# A nanobody against the acidic loop and helical face of an acyl carrier protein

An aspartate flanked by two more aspartates marks the site on this acyl carrier protein from Saccharopolyspora. It lies in an acidic loop that links two helical stretches with exposed hydrophobic side chains, and the binder, a nanobody (VHH), reaches across both kinds of surface.

Target sequence: MTEAIPREIDARLAEFVRSQWRDDSTLVEVGIDSLTAVRIVVGLLPDDDAEIDAARLGGIRTVGQFRQWLRDLLSEQAGVAR

Starting nanobody: QVQLQESGGGLVQPGGSLRLSCAASGSSGYLISMGWYRQTPGNQRELVATISIVGRIKYADSLKGRFTISRENAENTVYLQMNSLKPEDTAIYYCKYKALYIGSPSQTYWGQGTQVTVSS

This is the structural model for those sequences.
């Protein structure tokens, strides 16, 4: 079965980013600023009380890095090993 | 640091209504969610309602339909409309503010609480 987490992440990104992107596209290039990134994260999390460790977020530059961070967060919330 | 100012608590008869409000001020991370929890002596705080920065709302199952959470405009203010109040709703109601700070774990802030008493 195809994993739902990557599909849901891409669907959420498509709501904010109207252009085609690649994993090496920068967040700046696609128009994802800090507030937009936070809104994407919060929209994906099933529980508003979930702990969000944004230590890595400050160092993220590309869509690919952002997608991986989101996957890690959502996998932690689901209690599923990667 | 976020400071939370709660208001709207008090004494009300069974079947009555109250509207709680919570205004947030202070230094900012990015708002994740605001909400209300309540606590009786000797028990843990329990969820009443939350509303996220994207507008997603969650209620405790037992309270669904009687309470409505909302957030005003460019908001650092959240409201809880409490209808059809019952004696078992008597508790201290705490405002909760959850913020994300880039480069660190998220932080949770609590208000001092406002007493709601439902008694004839």
């Amino acid at each position: 079965m195809t994993e739902a987490i990557p599909r849901e992440i891409d669907a959420r990104l498509a709501e904010f980013v109207r252009s085609q992107w690649r994993d090496d596209s920068t967040l700046v290039e696609v128009g994802i600023d800090s507030l937009t990134a936070v809104r994407i994260v919060v929209g994906l999390l099933p529980d508003d009380d979930a702990e969000i460790d944004a230590a890595r977020l400050g160092g993220i530059r590309t869509v690919g890095q952002f997608r991986q961070w989101l996957r890690d967060l959502l996998s932690e919330q689901a209690g599923v090993a990667r | 640091q976020v400071q939370l100012q709660e208001s709207g608590g008090g004494l009300v008869q069974p079947g009555g209504s109250l509207r709680l409000s919570c205004a947030a001020s202070g230094s900012s991370g990015y708002l994740i969610s605001m909400g209300w929890y309540r606590q009786t002596p000797g028990n843990q705080r329990e969820l009443v309602a939350t509303i996220s920065i994207v507008g997603r709302i969650k209620y405790a199952d037992s309270l669904k339909g009687r309470f409505t959470i909302s957030r005003e405009n460019a908001e650092n203010t959240v409201y809880l409309q409490m209808n059809s109040l019952k004696p078992e709703d008597t508790a201290i109601y705490y405002c909760k503010y959850k913020a994300l700070y880039i480069g660190s774990p998220s932080q949770t802030y609590w208000g001092q609480g406002t007493q709601v008493t439902v008694s004839s």

Every structure and outcome here comes from computed predictions of the interface, and no affinity has been measured. Residues are numbered sequentially along each chain, without an antibody numbering scheme. Each variant is made from, and compared with, the best design so far, called the parent. All replacements are in the nanobody.

In the starting model, CDR1 and CDR2 cover the target helix bearing S34, L35, V38, R39 and V42. The binder's R56, K58 and K96 form salt bridges with target D48, D47 and D49, respectively, while CDR3 follows the target from E51 to L57.

## The helical face and the rim of the acidic loop

The first variant is I53→Y/L100→N. In CDR2, I53 lies against target V42 and makes a backbone hydrogen bond to target R39, while L100 in CDR3 rests on target I52 and A54. The variant is predicted to bind far more weakly, and it cannot be placed reliably on the target. A bulky ring may crowd the helix, or a polar amide may suit the hydrophobic patch poorly, but the pair does not separate these possibilities.

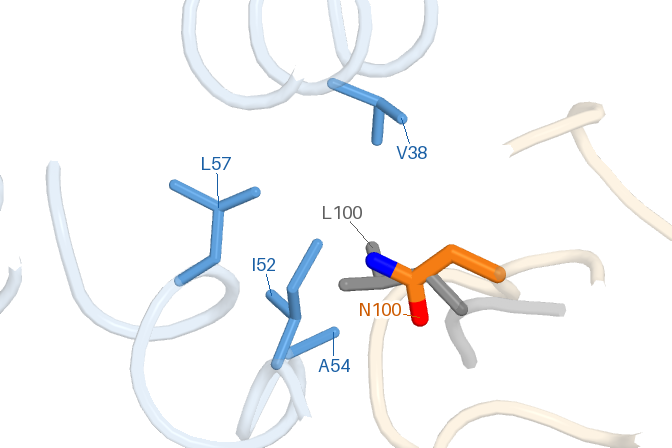
L100→N near target V38, I52, A54 and L57, with the old side chain in gray, the new one in orange and target residues in blue. Throughout, dashed lines are the polar contacts of just the one model drawn; a bond that most other predictions lack is treated as absent in the text.

Y30→R/S33→G alters CDR1, where Y30 covers target S34, L35 and V38, and S33 sits against target D48. Predicted affinity is lower. R30 hydrogen-bonds to target S34 and still meets V38 but leaves L35, and G33 has no lasting contact. Losing either the ring's hydrophobic cover or the serine's fit could account for the decline.

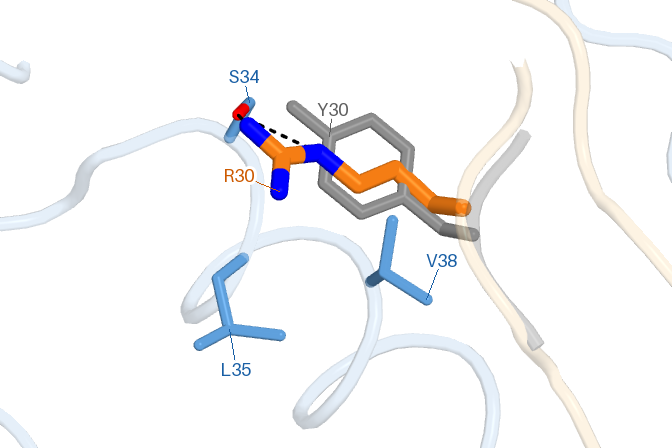
Y30→R beside target S34, L35 and V38.

S33→P replaces the same serine next to target D48, this time alone. Binding is predicted to be much weaker, with no dependable bound arrangement. Proline lacks a backbone NH and restricts the chain's angles, so it plausibly distorts this end of CDR1.

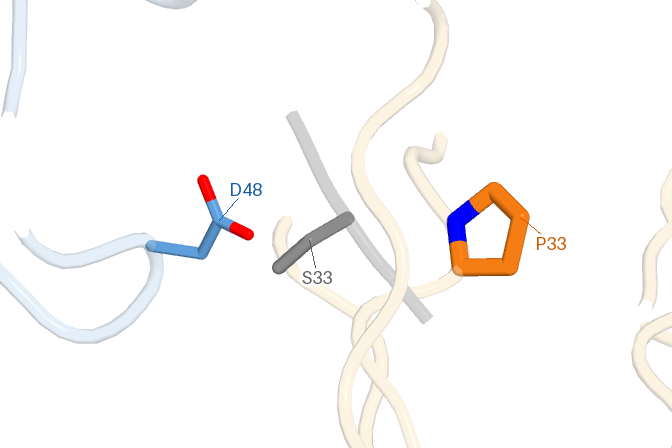
S33→P overlaid on the parent's pose, beside target D48.

In CDR3, S104→R changes a residue whose backbone hydrogen-bonds to that of target A54. Predicted affinity is about the same. R104 only grazes target I52, A54 and A55, and this model lacks both the backbone bond and the bond from framework Y37 to target D49. The contacts do not explain why these losses cost so little.

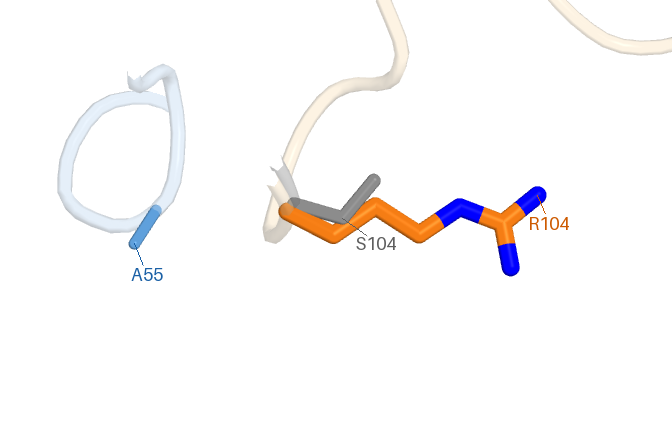
S104→R near target A55.

Y30→F/K98→D removes the hydroxyl from the ring over target S34, L35 and V38, and reverses the charge of a CDR3 lysine that hydrogen-bonds to the backbone of target D49 and A50. This variant is predicted to bind more weakly. F30 keeps the tyrosine's contacts, whereas D98 brings a negative charge close to target D49. Repulsion is the likelier cause, although neither replacement is tested alone.

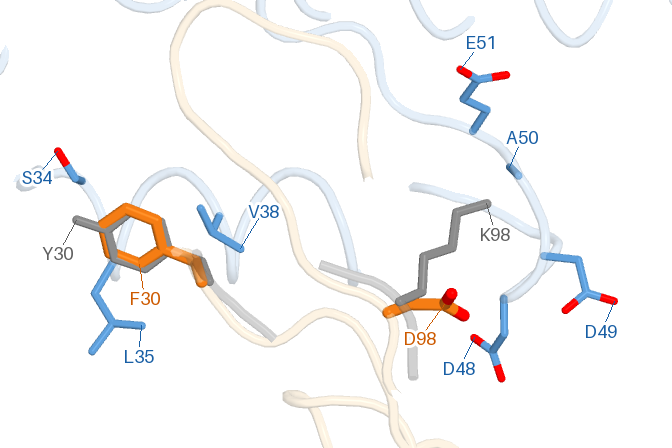
Y30→F/K98→D with target S34, L35, V38 and D48 through E51.

## The hydrophobic contacts and their polar neighbors

I53→V/I102→M shortens the side chain on target V42 and puts a more flexible one where CDR3 meets target L57. Predicted binding is essentially unchanged. V53 retains the contact with target V42 and the backbone bond to R39, and M102 reaches target S34 as well as L57. Both replacements preserve hydrophobic character, which is probably why they are tolerated.

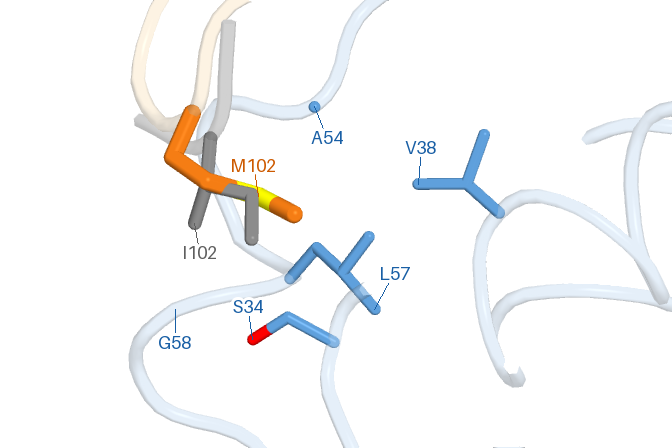
I102→M among target S34, V38, A54, L57 and G58.

I53→L/K58→S reshapes the residue on target V42 and removes the lysine paired with target D47. Affinity is predicted to stay near the parent's. L53 spreads over target V38, R39 and V42 without the backbone bond, and S58 merely brushes target D48. Elsewhere, the binder's S33 gains a hydrogen bond to the backbone of target D48, and K98 loses its bond to target A50. The salt bridge to D47 seems dispensable, unless the gains mask its loss.

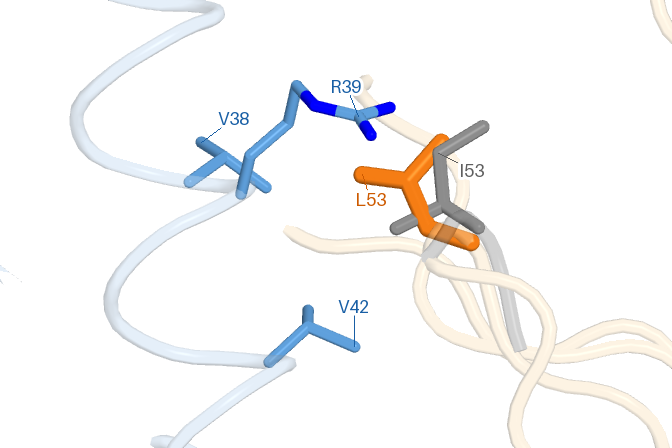
I53→L against target V38, R39 and V42.

Y30→W/K98→E enlarges the ring on target S34, L35 and V38, and places an acid where lysine binds the backbone of target D49 and A50. Predicted affinity falls sharply, and the model settles on no trustworthy pose. As with D98, a carboxylate facing the acidic loop is a plausible liability, though the larger ring may also fit badly.

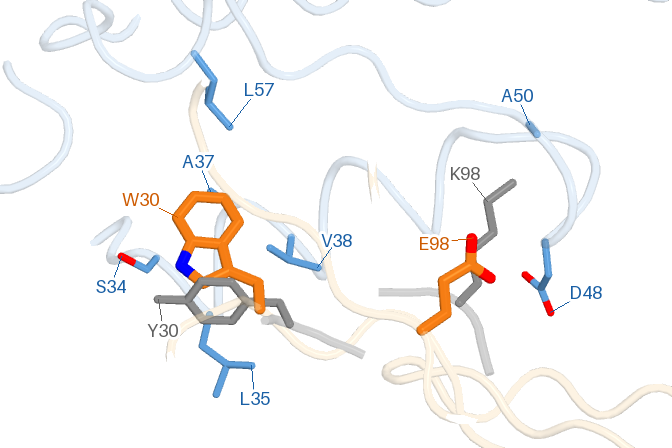
Y30→W/K98→E with target S34, L35, A37, V38, D48, A50 and L57.

S52→N/I102→Y changes a CDR2 serine that only skims target V42 and D48, along with the isoleucine on target L57. The variant is predicted to bind more tightly and becomes the parent. N52 fits against target V42 and D48 and hydrogen-bonds to D48. Y102 keeps the contact with target L57, lies against S34 and bonds to its backbone, while the binder's I53 now also leans on target R39. Each new side chain combines packing with a hydrogen bond, so either or both may supply the gain.

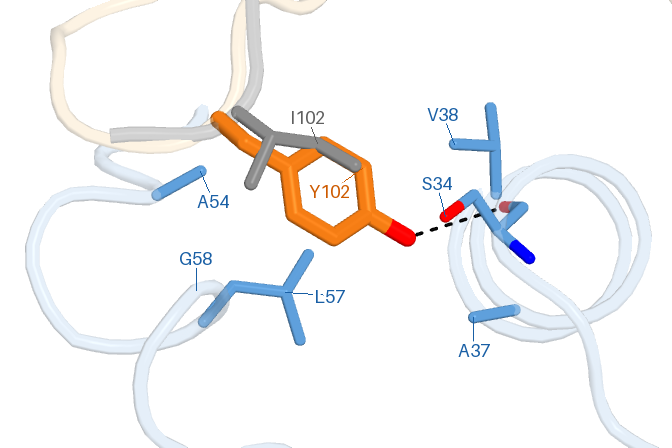
I102→Y among target S34, A37, V38, A54, L57 and G58.

## Around the central aspartate and along CDR3

S33→R/N52→G replaces a serine now in only light contact with target D48 and the asparagine bonded to that same aspartate. Much weaker binding is predicted. R33 bonds to the backbone of target P46, and G52 makes no consistent contact. The binder's R56 loses its salt bridge to target D48 and its bond to the backbone of V42, and I53 slips off target R39. New contacts from the binder's Y30, K98 and Y102 do not compensate. The arrangement around D48 appears to be disrupted, despite the added positive charge.

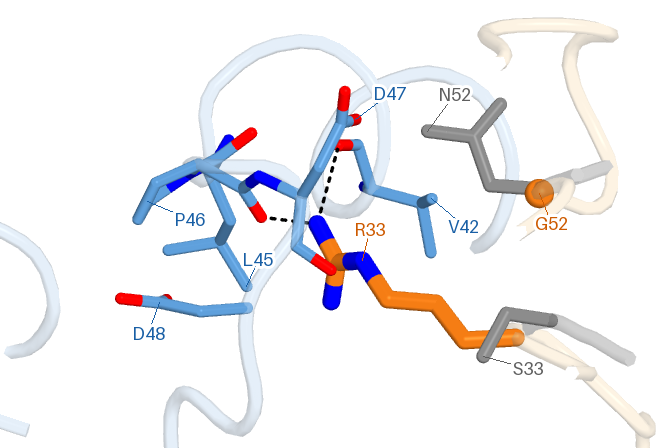
S33→R/N52→G near target V42, L45, P46, D47 and D48.

Y101→V/S104→R concerns two CDR3 residues at target A54, which the tyrosine hardly reaches and the serine binds through its backbone. The predicted affinity holds level. V101 remains marginal, R104 keeps the backbone bond in this model, and the binder's L100 picks up target V38. Neither side chain appears to carry much of the interface.

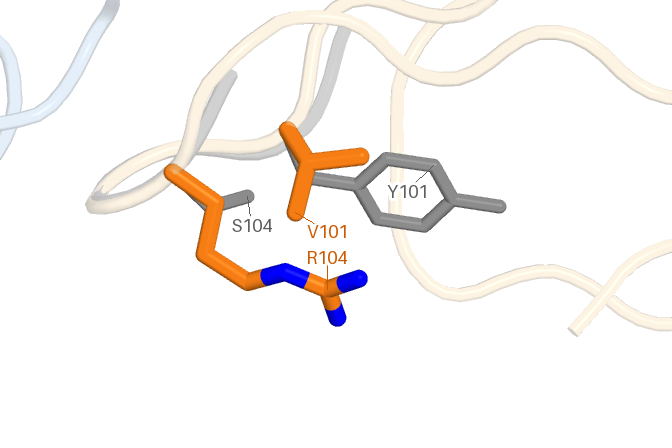
Y101→V/S104→R, with no target residue close enough to be drawn.

I53→L is now tried alone, replacing the isoleucine that lies on target R39 and V42 and makes a backbone bond to R39. There is no appreciable change in predicted binding. Leucine again adds target V38 and gives up that bond. The binder's K98 and Y102 gain contact with target D49 and V38, respectively, while R56 loses its bond to target V42. Broader packing may offset the lost hydrogen bonds.

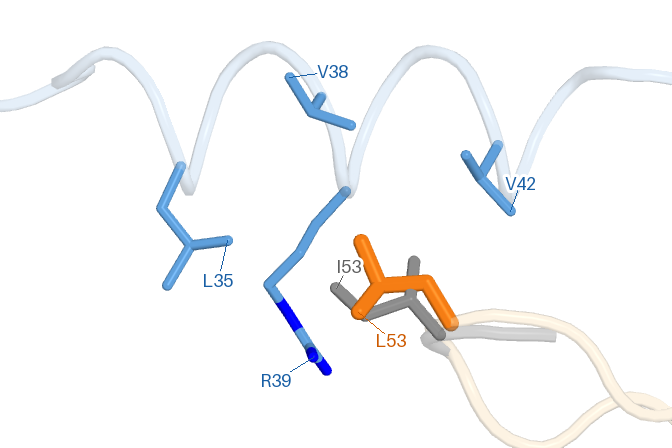
I53→L beside target L35, V38, R39 and V42.

P105→G removes a CDR3 proline that rests against target E51. Predicted affinity is higher, and this variant takes over as the parent. G105 itself only brushes target I52 and A54, but its neighbors engage more fully: the binder's L100 and Y102 both reach target V38, and S104 adds a backbone hydrogen bond with target A55. Freeing the backbone probably lets CDR3 settle closer to the target.

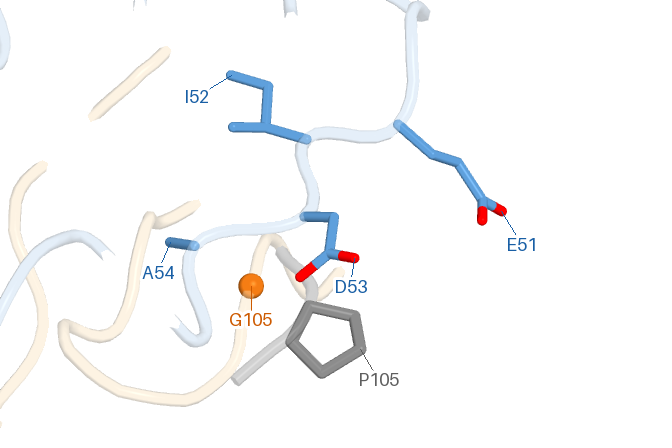
P105→G alongside target E51, I52, D53 and A54.

## Where the three CDRs meet the helix and loop

S33→E/I53→M puts an acid in place of the serine at the edge of target D48, and methionine in place of the isoleucine on target R39 and V42. The pair is predicted to bind more weakly. E33 sits close to the like charges of target D48 and D49. M53 covers target V38, R39 and V42 without the backbone bond, much as leucine does, which makes repulsion at E33 the more likely explanation. New contacts from the binder's V54 to target V42 and from K58 to target D49 do not make up the difference.

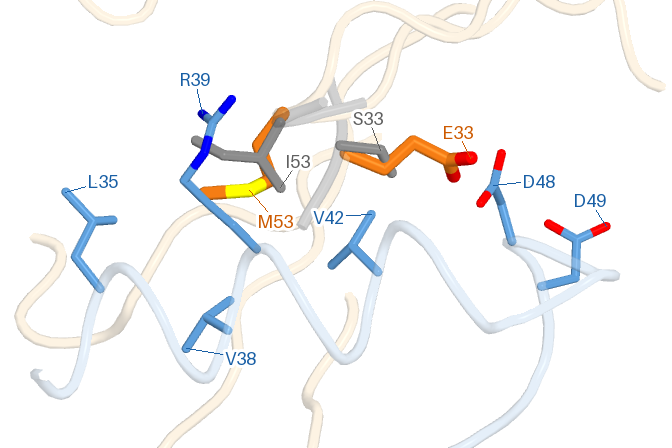
S33→E/I53→M with target L35, V38, R39, V42, D48 and D49.

I32→V/I53→V trims two isoleucines that share target V42, the latter also touching target R39. Predicted affinity remains comparable to the parent's. Both valines keep those contacts, including the backbone bond to R39, so the extra carbon seems unnecessary at either position.

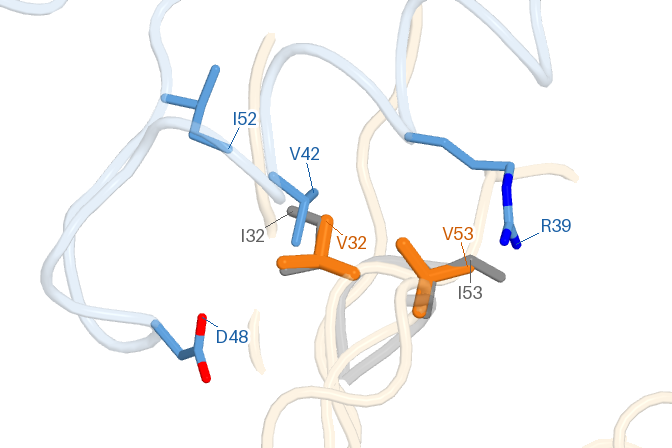
I32→V/I53→V near target R39, V42, D48 and I52.

N52→A/G103→N removes the amide that meets target V42 and bonds to D48, and adds one at a glycine whose backbone pairs with target A54. The prediction is for weaker binding. A52 scarcely reaches either former partner. N103 keeps the backbone pairing and adds a bond to the backbone of target G58. The binder's Y102 leaves target V38, while S33 and V54 move against target D48 and V42, respectively. Losing the bond to D48 is a plausible cause, though replacing the glycine may also strain CDR3.

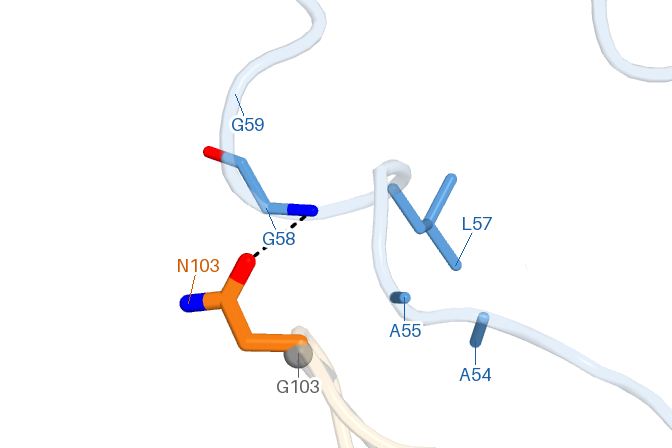
G103→N near target A54, A55, L57, G58 and G59.

Y30→E/Y101→L replaces the tyrosine over target S34, L35 and V38 and the one on the fringe of target A54. Affinity is predicted to be lower. E30 keeps the ring's partners and hydrogen-bonds to target S34, L101 stays peripheral, and the binder's Y102 again loses target V38. Since position 101 has already tolerated valine, the more probable cost is a charge against a largely hydrophobic patch.

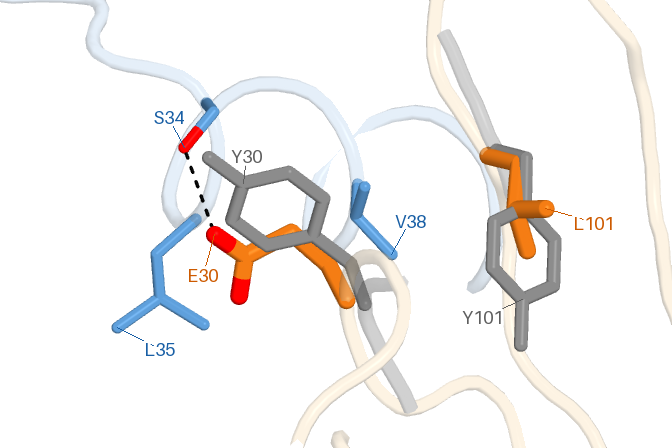
Y30→E/Y101→L with target S34, L35 and V38.

K98→R/S104→R changes the lysine that now bonds to the backbone of target D48, D49 and A50, and the serine whose backbone pairs with target A54 and A55. This variant is predicted to bind more tightly and is carried forward as the parent. R98 keeps the bonds to target D48 and A50, lies against D49 and forms a salt bridge with E51. R104 preserves the backbone pairing, and the binder's S33 closes on target D48. S104→R made little difference in earlier parents, which points to the longer reach of R98, although that replacement is not isolated.

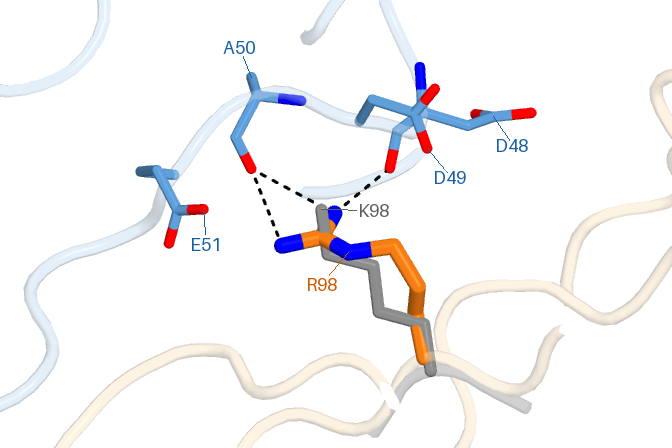
K98→R beside target D48, D49, A50 and E51.

N52→H substitutes a ring for the amide that touches target V42 and hydrogen-bonds to D48. Predicted affinity is far lower. H52 still contacts both residues but makes no hydrogen bond. The binder's S33 also loses target D48, and R98 loses its salt bridge to target E51. Histidine probably has the wrong size and geometry for this junction, disturbing contacts beyond its own.

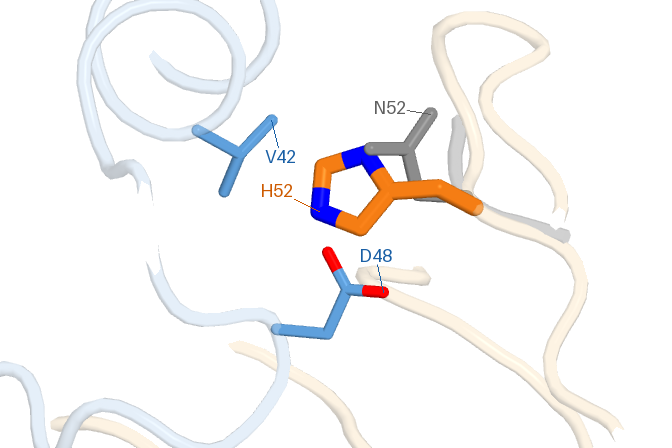
N52→H between target V42 and D48.

## The assembled interface

The best design carries S52→N/K98→R/I102→Y/S104→R/P105→G. It is predicted to bind far more tightly than the starting nanobody, and its interface is modelled with confidence.

Final nanobody: QVQLQESGGGLVQPGGSLRLSCAASGSSGYLISMGWYRQTPGNQRELVATINIVGRIKYADSLKGRFTISRENAENTVYLQMNSLKPEDTAIYYCKYRALYYGRGSQTYWGQGTQVTVSS

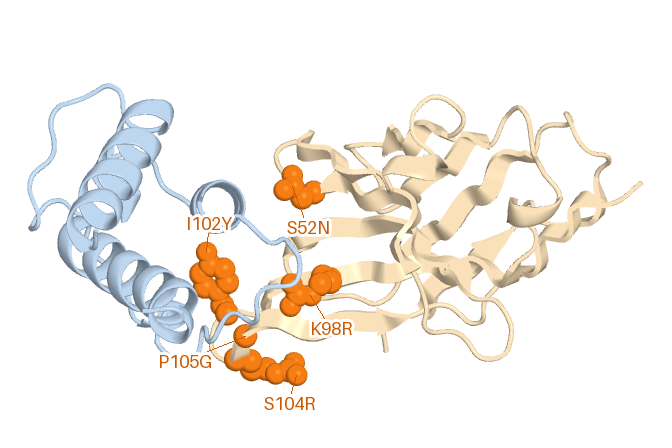
The whole final complex, with the target in pale blue, the binder in pale orange and the side chains that differ from the start as orange spheres.

## What the target wants from a binder

At the acidic loop, the predictions favor positive charge and well-placed hydrogen-bond donors. The binder's N52 and R56 engage target D48, Y37 and K96 engage target D49, and R98 spans the loop to target E51. Asparagine is the best residue seen at binder position 52, with a small serine beside it at 33. The salt bridge to target D47 appears optional.

On the helical surfaces, the predictions favor hydrophobic cover. The binder's Y30 lies over target S34, L35 and V38, moderate aliphatic side chains at 32 and 53 cover target V42, and L100 meets target V38 and I52. Y102 bridges target S34, V38 and L57 while donating a hydrogen bond. Binder positions 103, 104 and 106 pair with the target backbone at I52, A54 and A55, apparently helped by a flexible glycine at 105, and the side chains at 101 and 104 seem freer to vary.

The clearest things to avoid are proline at binder position 33 and histidine at 52, each strongly disfavored on its own. Paired replacements also argue, less directly, against acids at 33 or 98, charge at 30, arginine or glycine at 33, glycine or alanine at 52, and a bulky ring at 53 combined with a polar residue at 100.